Maturing a nanobody against the flagellar assembly factor FliW, one design at a time

The target is FliW, a flagellar assembly factor from Campylobacterota; the sequence here may be one domain of it. The binder is a nanobody, a single antibody domain that meets its target mainly through three loops, CDR1, CDR2 and CDR3. Every structure and every outcome below is computed, and none has been measured.

Target sequence: MQYQVKSTILGFESVECVELNEIDELFSTLRSCDGSVSFTLVNPYALREYSFNLPIAVRVLLDINEDSKVMVYNIAVIQDPLDESCINFLAPLIFNQDNATMAQAVLDVKNHPGLGLAEPIKKFKA
Starting binder sequence: QVQLVESGGGLVQVGGSLRLSCVVSGSRFRYEAVGWYRQAPGKRREMVADIFANGRTNYAGSVKGRFTISRDNAKKTSYLQMNNVKPEDTGVYYCRLLGPFEYWGQGTQVTVSS

A model of the two together, with the target as the first chain:
Amino acid sequence: MQYQVKSTILGFESVECVELNEIDELFSTLRSCDGSVSFTLVNPYALREYSFNLPIAVRVLLDINEDSKVMVYNIAVIQDPLDESCINFLAPLIFNQDNATMAQAVLDVKNHPGLGLAEPIKKFKA
Amino acid sequence: QVQLVESGGGLVQVGGSLRLSCVVSGSRFRYEAVGWYRQAPGKRREMVADIFANGRTNYAGSVKGRFTISRDNAKKTSYLQMNNVKPEDTGVYYCRLLGPFEYWGQGTQVTVSS
């Protein structure tokens, strides 16, 4: 499914349209609509308890309300072996499925002391 | 339009067993984590167990070894198997989706009697 980017993904400011493809309960891919940029995403709710304060600006940009079908993913930097891959839990991608919009939220470290910029997948293995 | 409906509550004898169900609609469920909570009379609602989308589980210390949380993605259902129940397990049991929004069920009453 394709989504319009409403606030830039850090370091990829020219990407305005993305396609989300789910692989399994943990991994997904996110590609720019022209195919030039690709990200590996992780579903945080496959790994951990994951709560945060959604910034008001993002809520407004995506037109999110209590009835919205919202999805949350985190960008992963893939490593070898795969369970050494690192996840940025301080910059989730927020998708509103109802209106096909998405944005990257940047979370305040002071208000989220349990969340890290580069946490390995193996930290959350059962 | 996410809805969660708990069932399976009722009266159970001390040391007995009971299985609660939480049916979820209006969500994709497969990618979501489910939590079970309970509230005894005069007490705050407390976490009982969580199950993550990859099947990993978490338990409150008071129920560890006695309760088992599980999920069936085809039925969009989470189960809480309660074994060796104690009087302190009495309360209203709620399920919720763990995420940025608070989606809760209406609750099901569990009463442990001697």

Residues are numbered sequentially along each chain, not by an antibody scheme.

The site on the target has three parts. One edge is acidic, with Glu22 and Glu25. The middle holds Tyr45, Ala46, Leu47, Arg48 and Glu49. Beside it lies a greasy patch that includes Phe52, Ile64, Val70 and Val72. In the starting model, CDR1 of the binder faces the acidic edge, where Arg28 and Arg30 form salt bridges with Glu22 and Glu25. CDR2 covers the middle, and CDR3 reaches the greasy patch and the backbone of the target's Glu66. Each design below changes the best design so far, which at first is the starting binder.

Design 1. The mutations are serine in place of Gly26 and tyrosine in place of Phe101. Gly26, in CDR1, has no steady contact with the target; Phe101, in CDR3, packs against the target's Ile64 and Val70. One would expect this double variant to bind the target far more weakly than the best design so far, which stays unchanged. The model finds no reliable placement for either new residue. Tyrosine's added hydroxyl may sit poorly in a greasy pocket, but the two mutations cannot be separated.

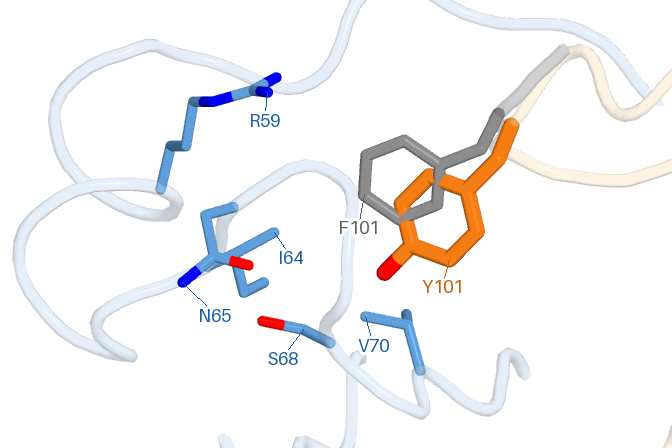
Tyrosine in place of the binder's Phe101 (new side chain orange, old one gray), laid onto the earlier pose near the target's Ile64 and Val70 (blue). These views use one predicted model apiece and draw its polar contacts as dashes; a bond that most other predictions lack is treated as absent in the text.

Design 2. The mutation is asparagine in place of Tyr31. This CDR1 residue packs on the target's Glu22 and Glu25, and its backbone hydrogen-bonds to Asn43. Against the target, the variant is predicted to perform far worse than the best design so far, which is kept. Asparagine has no dependable modelled position. The likely loss is the broad aromatic surface, which a small polar side chain cannot replace.

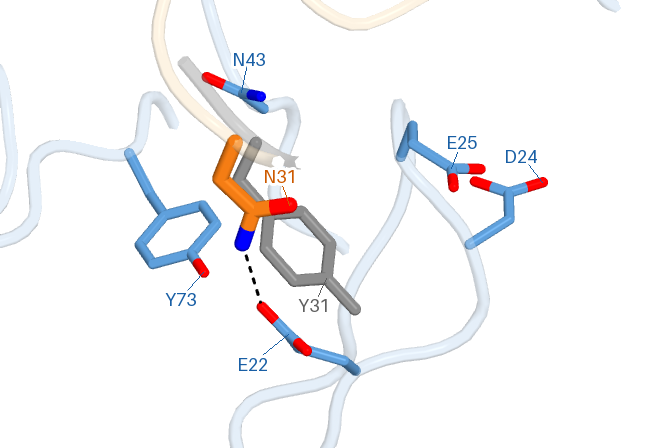
Asparagine in place of the binder's Tyr31, near the target's Glu22, Glu25 and Asn43.

Design 3. The mutation is glycine in place of Ala53. In CDR2, Ala53 packs on the target's Ala46 and shares a backbone-to-backbone hydrogen bond with Tyr45. Under this mutation, the predicted affinity moves sharply downward, and the best design so far stands. The model does not place Gly53 with confidence. Glycine lacks the methyl group that touches Ala46 and makes the loop more flexible, and either could be to blame.

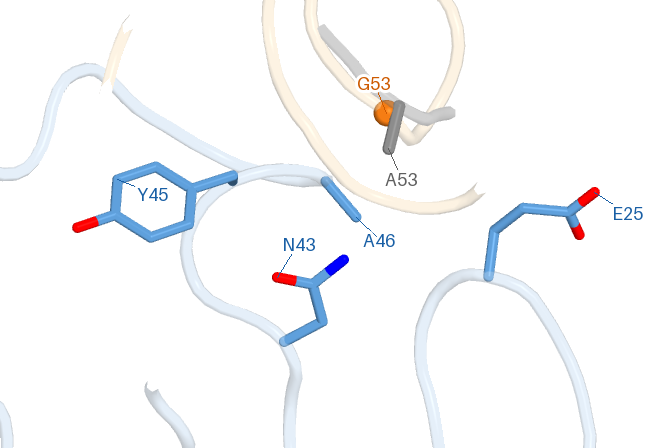
Glycine in place of the binder's Ala53, laid onto the earlier pose near the target's Tyr45 and Ala46.

Design 4. The mutations are glycine in place of Ala33 and methionine in place of Pro100. Ala33, in CDR1, only grazes the target's Tyr45, while Pro100, in CDR3, packs on Val72. If you make both changes, predicted binding to the target goes down, so neither is carried forward. Neither new residue gets a dependable position. Both replacements are more flexible than the originals, which may cost binding, though the pair leaves each one's share unknown.

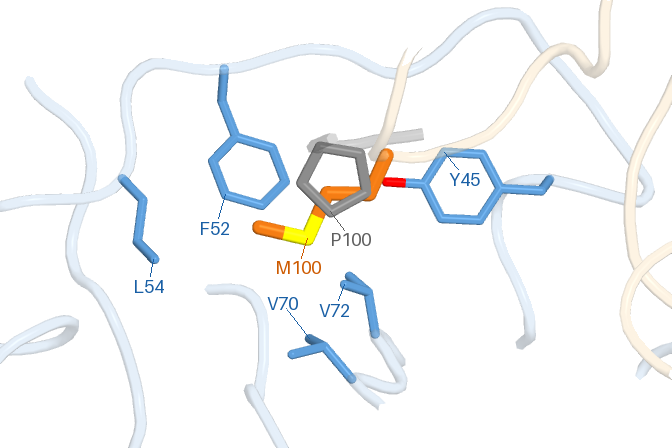
Methionine in place of the binder's Pro100, near the target's Tyr45, Phe52 and Val72.

Design 5. The mutation is methionine in place of Ala53, the CDR2 residue that packs on the target's Ala46 and bonds to the backbone of Tyr45. It yields a binder that, by prediction, grips the target far less firmly than the best design so far, which remains in place. Again no trustworthy placement emerges. Methionine is much larger than alanine, and there may be no room for it here.

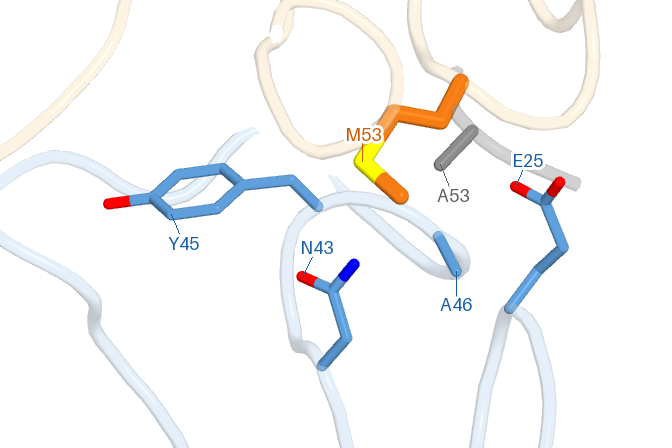
Methionine in place of the binder's Ala53, near the target's Tyr45 and Ala46.

Design 6. The mutations are phenylalanine in place of Tyr31 and isoleucine in place of Val34, both in CDR1. Tyr31 packs on the target's Glu22 and Glu25 and holds Asn43 through its backbone; Val34 has no steady contact with the target. Under these mutations, the interface is predicted to become stronger, and this is now the best design so far. Phe31 keeps all the contacts of Tyr31, and Ile34 still makes none, so the contacts do not explain the gain or show which mutation brings it.

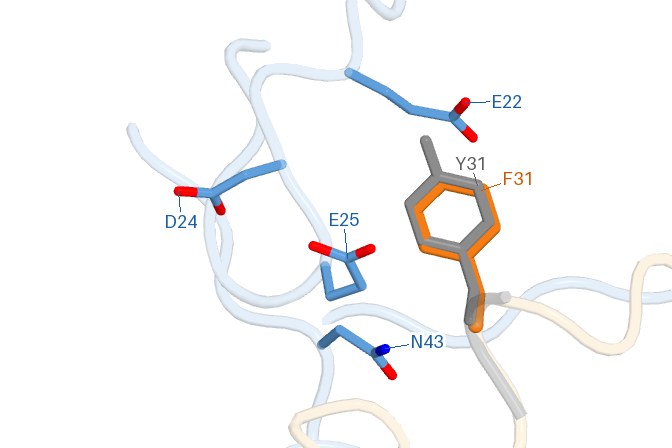
Phenylalanine in place of the binder's Tyr31, near the target's Glu22, Glu25 and Asn43.

Design 7. The mutation is tyrosine in place of Phe31, restoring the original residue while Ile34 stays. Phe31 packs on the target's Glu22 and Glu25, with its backbone bonded to Asn43. One would expect the variant to bind the target more weakly than the best design so far, which is retained. Tyr31 keeps those contacts and adds a hydrogen bond to Glu22. Perhaps that bond does not repay the cost of burying a polar hydroxyl.

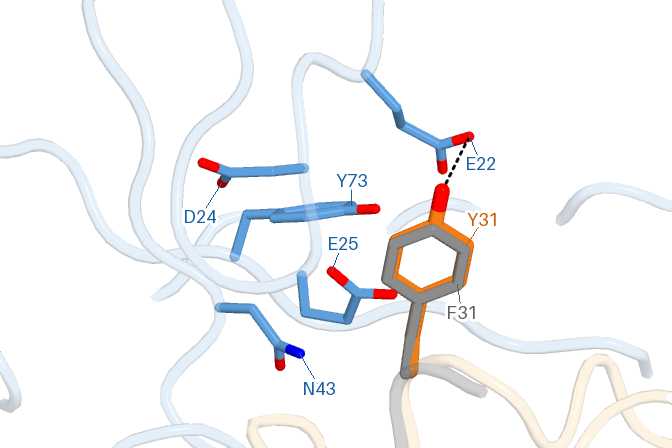
Tyrosine in place of the binder's Phe31, near the target's Glu22, Glu25 and Asn43.

Design 8. The mutation is asparagine in place of Gly99, a CDR3 residue that lightly touches the target's Tyr45, Tyr50 and Ser51. Against the target, the variant is predicted to perform worse than the best design so far, which is unchanged. Asn99 packs on Tyr45, but Pro100 loses its packing on Val72, and the hydrogen bond of the binder's Tyr103 moves from the backbone of Glu66 to that of Ser68. A bulkier residue at 99 seems to disturb its neighbors.

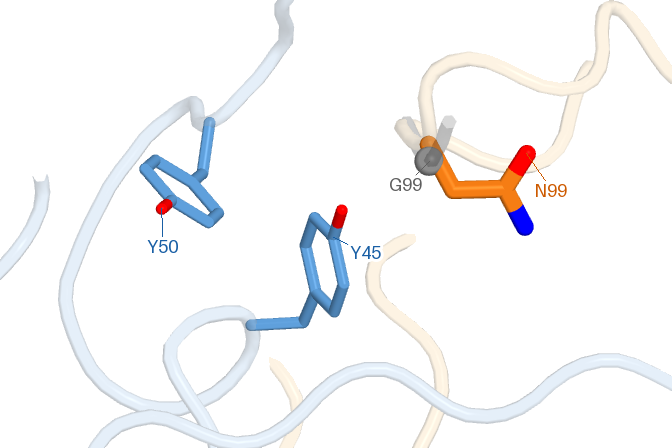
Asparagine in place of the binder's Gly99, near the target's Tyr45 and Tyr50.

Design 9. The mutation is threonine in place of Phe52, which packs from CDR2 on the target's Ala46, Leu47 and Arg48. Under this mutation, the modelled affinity drops steeply, and the best design so far holds. Thr52 has no reliable placement. Threonine is small and partly polar, so it probably cannot cover the surface that the aromatic ring covers.

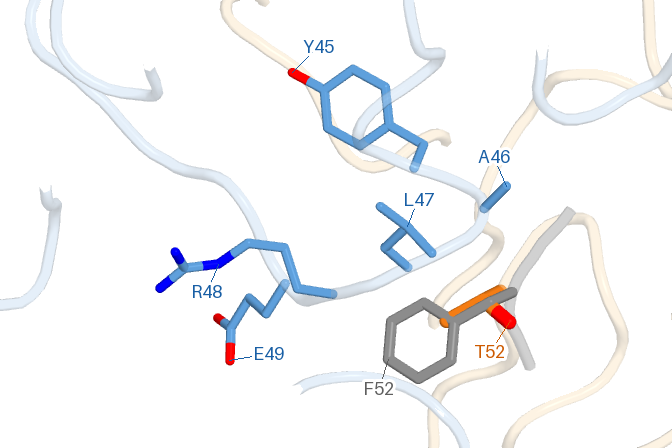
Threonine in place of the binder's Phe52, near the target's Ala46, Leu47 and Arg48.

Design 10. The mutation is isoleucine in place of Pro100, which packs from CDR3 on the target's Tyr45, Phe52 and Val72. If you make this change, predicted binding goes up, and the variant becomes the best design so far. Ile100 packs on Phe52 alone, while the backbone of neighboring Gly99 gains a hydrogen bond to Ser51. A greasy side chain suits Phe52, and the new backbone bond may help, though the shorter packing list leaves the gain only partly explained.

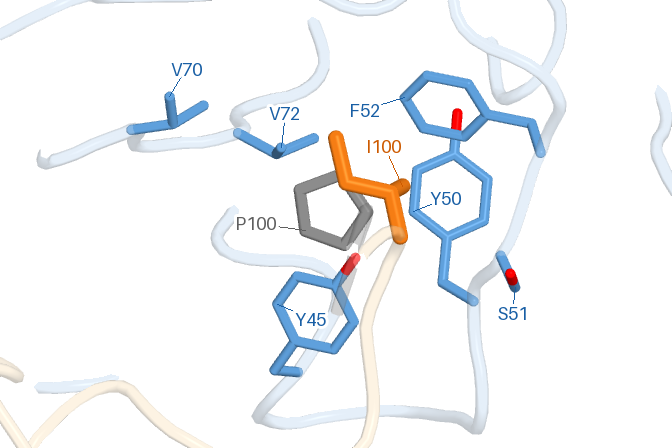
Isoleucine in place of the binder's Pro100, near the target's Ser51, Phe52 and Val72.

Design 11. The mutations are asparagine in place of Phe31 and proline in place of Ala33, both in CDR1. Phe31 packs on the target's Glu22 and Glu25 and bonds to Asn43 through its backbone; Ala33 packs on Tyr45. The result is a binder that is expected to grip the target far less firmly than the best design so far, which carries on. Neither residue is placed with confidence. Losing the aromatic ring and stiffening the loop with proline could both hurt, and the pair does not separate them.

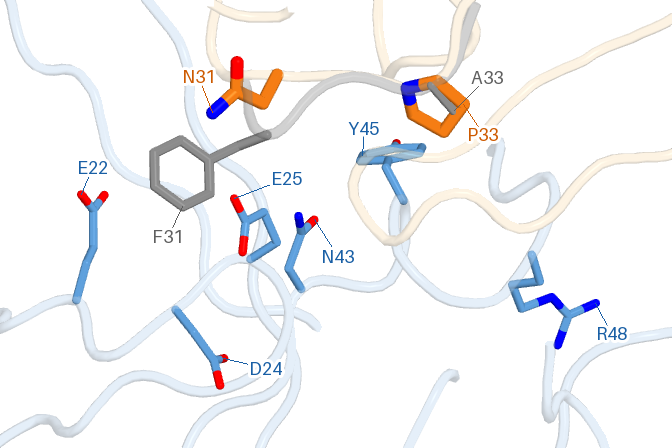
Asparagine in place of Phe31 and proline in place of Ala33 in the binder, laid onto the earlier pose near the target's Glu22, Glu25 and Tyr45.

Design 12. The mutations are alanine in place of Gly99 and valine in place of Ile100, side by side in CDR3. The backbone of Gly99 bonds to the target's Ser51, and Ile100 packs on Phe52. Under these mutations, the interface is predicted to become weaker, and the best design so far is kept. Val100 packs on Phe52, Val70 and Val72, and the binder's Arg96 gains a salt bridge with Glu49. Against that, Tyr103 loses its bond to the backbone of Glu66. The contacts do not settle why the balance is unfavorable.

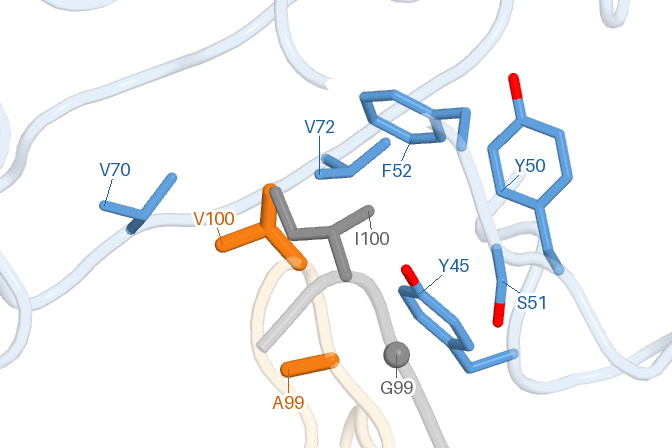
Alanine in place of Gly99 and valine in place of Ile100 in the binder, near the target's Tyr45, Ser51, Phe52 and Val72.

Design 13. The mutation is asparagine in place of Gly99, now beside Ile100. The backbone of Gly99 bonds to the target's Ser51. One would expect this variant to bind the target more weakly than the best design so far, which stands. Asn99 packs on Tyr45, but the bond to Ser51 disappears and the binder's Ala33 no longer packs on Tyr45. The added side chain may simply crowd the loop.

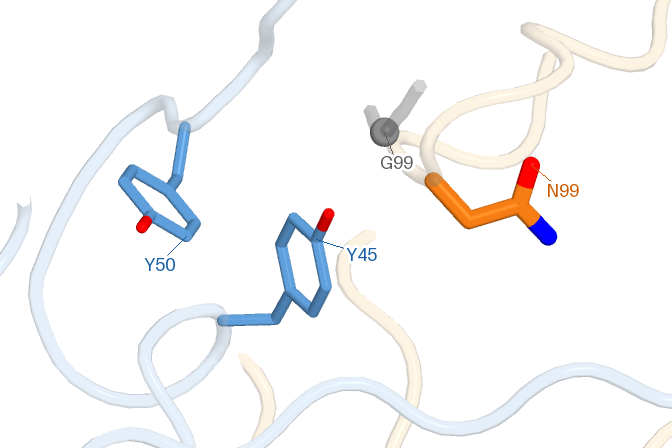
Asparagine in place of the binder's Gly99, near the target's Tyr45 and Tyr50.

Design 14. The mutation is tyrosine in place of Phe31, now alongside Ile100. Phe31 packs on the target's Glu22 and Glu25 and bonds to Asn43 through its backbone. Against the target, the variant is predicted to perform far worse than the best design so far, which is untouched. Tyr31 adds a hydrogen bond to Glu22, and the binder's Arg96 gains a salt bridge with Glu49, while Ala33 loses Tyr45. The buried hydroxyl may again cost more than it returns, but the contacts do not account for so large a drop.

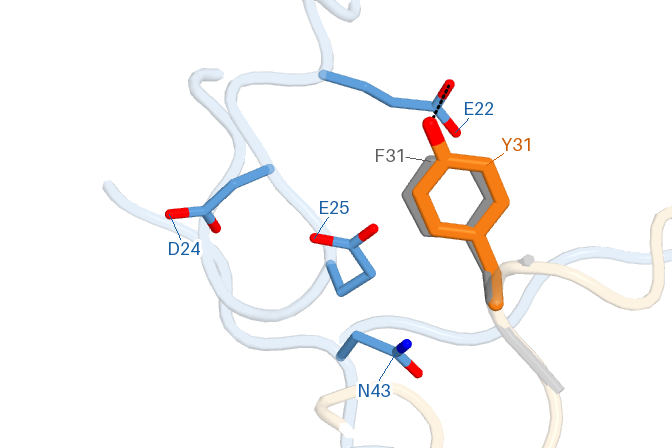
Tyrosine in place of the binder's Phe31, near the target's Glu22, Glu25 and Asn43.

Design 15. The mutations are proline in place of Arg30 and proline in place of Ala33, both in CDR1. Arg30 packs on the target's Glu25 and forms a salt bridge with it; Ala33 packs on Tyr45. Under this pair, the predicted affinity falls heavily, and the best design so far remains. Neither proline has a dependable position. Proline carries no charge to answer Glu25, a likely part of the loss, though the share of each mutation is unknown.

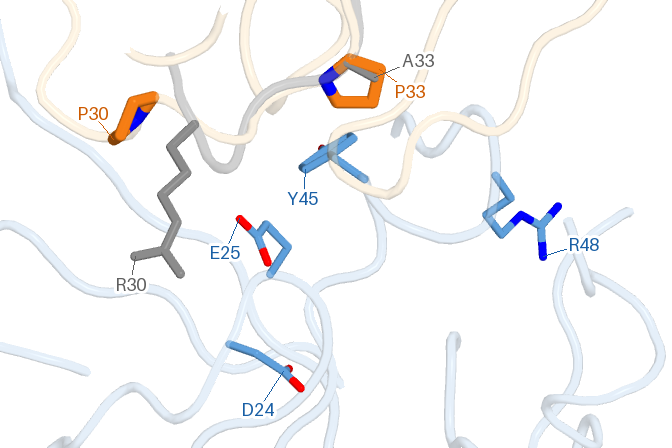
Proline in place of both Arg30 and Ala33 in the binder, laid onto the earlier pose near the target's Glu25 and Tyr45.

Design 16. The mutation is methionine in place of Tyr103, whose side chain hydrogen-bonds from CDR3 to the backbone of the target's Glu66. If you make this change, predicted binding goes down by a wide margin, and it is not carried forward. The model gives Met103 no clear position. Methionine has no hydroxyl, so it cannot make that hydrogen bond.

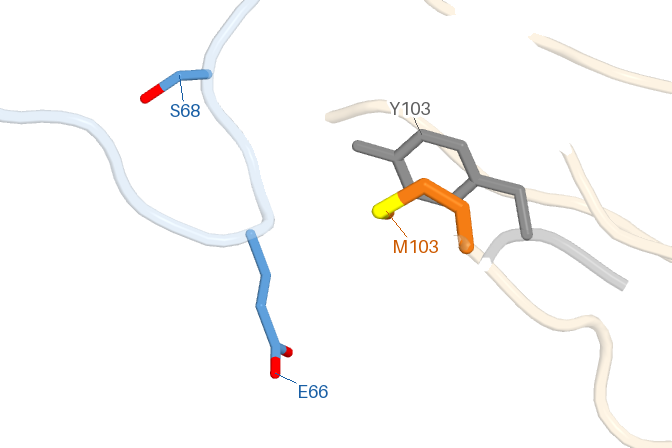
Methionine in place of the binder's Tyr103, near the target's Glu66 and Ser68.

Design 17. The mutation is leucine in place of Ala33, the CDR1 residue that packs on the target's Tyr45. It yields a binder predicted to grip the target more firmly than the best design so far, and it takes over that role. Leu33 still packs on Tyr45. Nearby, the binder's Leu98 now packs on Tyr45 and Glu49, and Arg96 forms a salt bridge with Glu49, while Gly99 loses its bond to Ser51 and Phe101 its packing on Val70. The larger greasy side chain probably covers Tyr45 better.

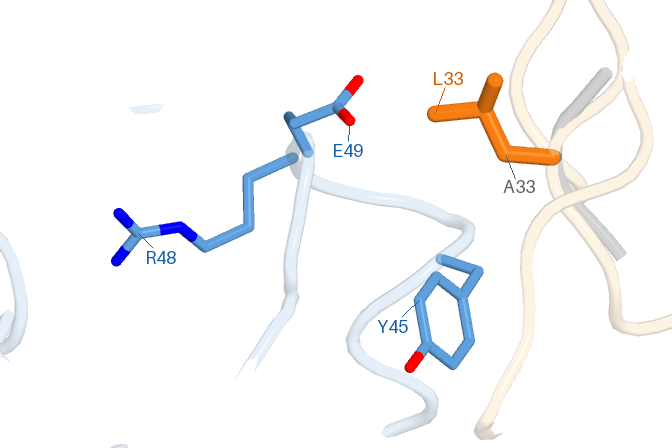
Leucine in place of the binder's Ala33, near the target's Tyr45, Arg48 and Glu49.

Design 18. The mutation is proline in place of Phe31, which packs on the target's Glu22 and Glu25 and bonds to Asn43 through its backbone. Under this mutation, the interface is predicted to become far weaker, so the best design so far stays. Pro31 has no reliable placement. Proline is rigid and has no aromatic ring, so it likely cannot stand in for phenylalanine.

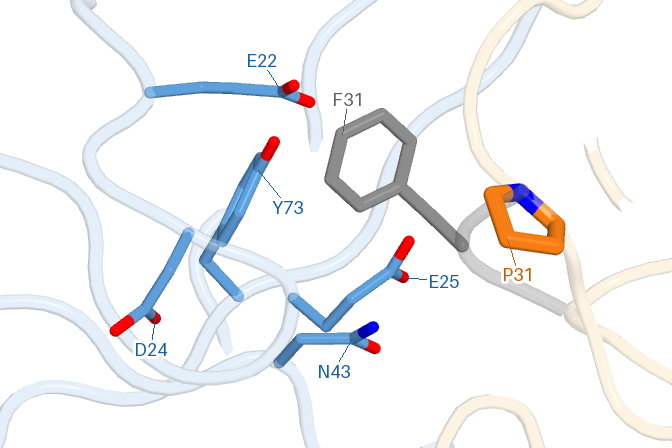
Proline in place of the binder's Phe31, near the target's Glu22, Glu25 and Asn43.

Design 19. The mutation is serine in place of Leu98, the CDR3 residue that packs on the target's Tyr45 and Glu49. One would expect the variant to bind the target far more weakly than the best design so far, which is kept. Ser98 makes a hydrogen bond to Glu49, and the binder's Ile100 finds new packing on Leu54 and Ile94. Those gains apparently do not make up for the greasy contact lost on Tyr45.

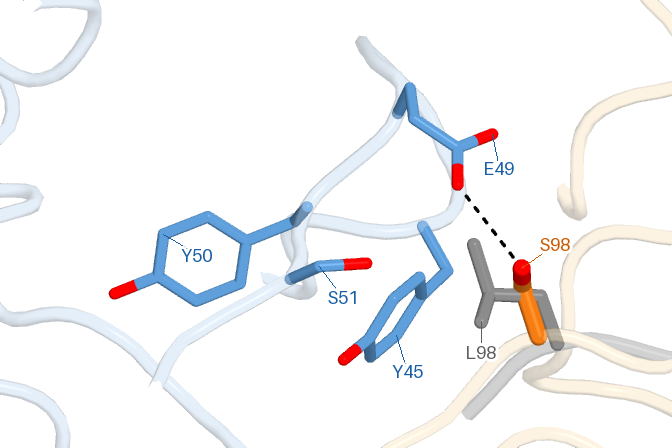
Serine in place of the binder's Leu98, near the target's Tyr45 and Glu49.

The overall best is Design 17. It differs from the starting binder by phenylalanine at 31, leucine at 33, isoleucine at 34 and isoleucine at 100, and is predicted to bind far better than the start.

Final binder sequence: QVQLVESGGGLVQVGGSLRLSCVVSGSRFRFELIGWYRQAPGKRREMVADIFANGRTNYAGSVKGRFTISRDNAKKTSYLQMNNVKPEDTGVYYCRLLGIFEYWGQGTQVTVSS

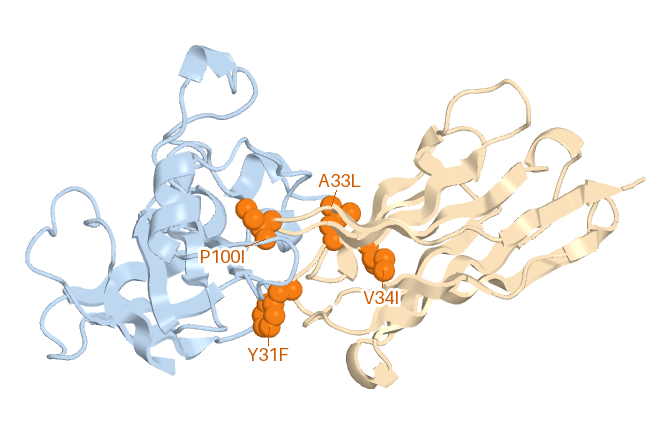
The whole final complex, with the target pale blue, the binder pale orange and the side chains that differ from the start shown as orange spheres.

What this target wants from a binder

At the acidic edge, the predictions favor an aromatic residue at binder position 31, with phenylalanine ahead of tyrosine; asparagine and proline do badly. Arg28 and Arg30 offer positive charge to Glu22 and Glu25. Arg28 is never varied, and Arg30 only together with another mutation, so their value is inferred from charge.

Around Tyr45, leucine is favored at 33, and replacing Leu98 with polar serine is costly. Glycine or proline at 33 appears only in weaker pairs. Position 53 wants alanine, since both smaller glycine and larger methionine fail. Position 52 wants a broad aromatic ring rather than threonine.

In CDR3, glycine suits position 99: asparagine weakens binding twice, and alanine is tried only within a weaker pair. Isoleucine beats proline at 100, while methionine and valine there remain unresolved because each comes with a second mutation. Tyr103 should keep its hydroxyl for the backbone of Glu66. Phe101 looks best left greasy, though its one test is also a pair. The contribution of Ile34 is never isolated.

Overall, the predictions favor greasy side chains over Tyr45 and Phe52, and positive charge facing the glutamates. They warn against polar replacements on the greasy contacts, against proline in CDR1, and against assuming that an extra hydrogen bond always helps.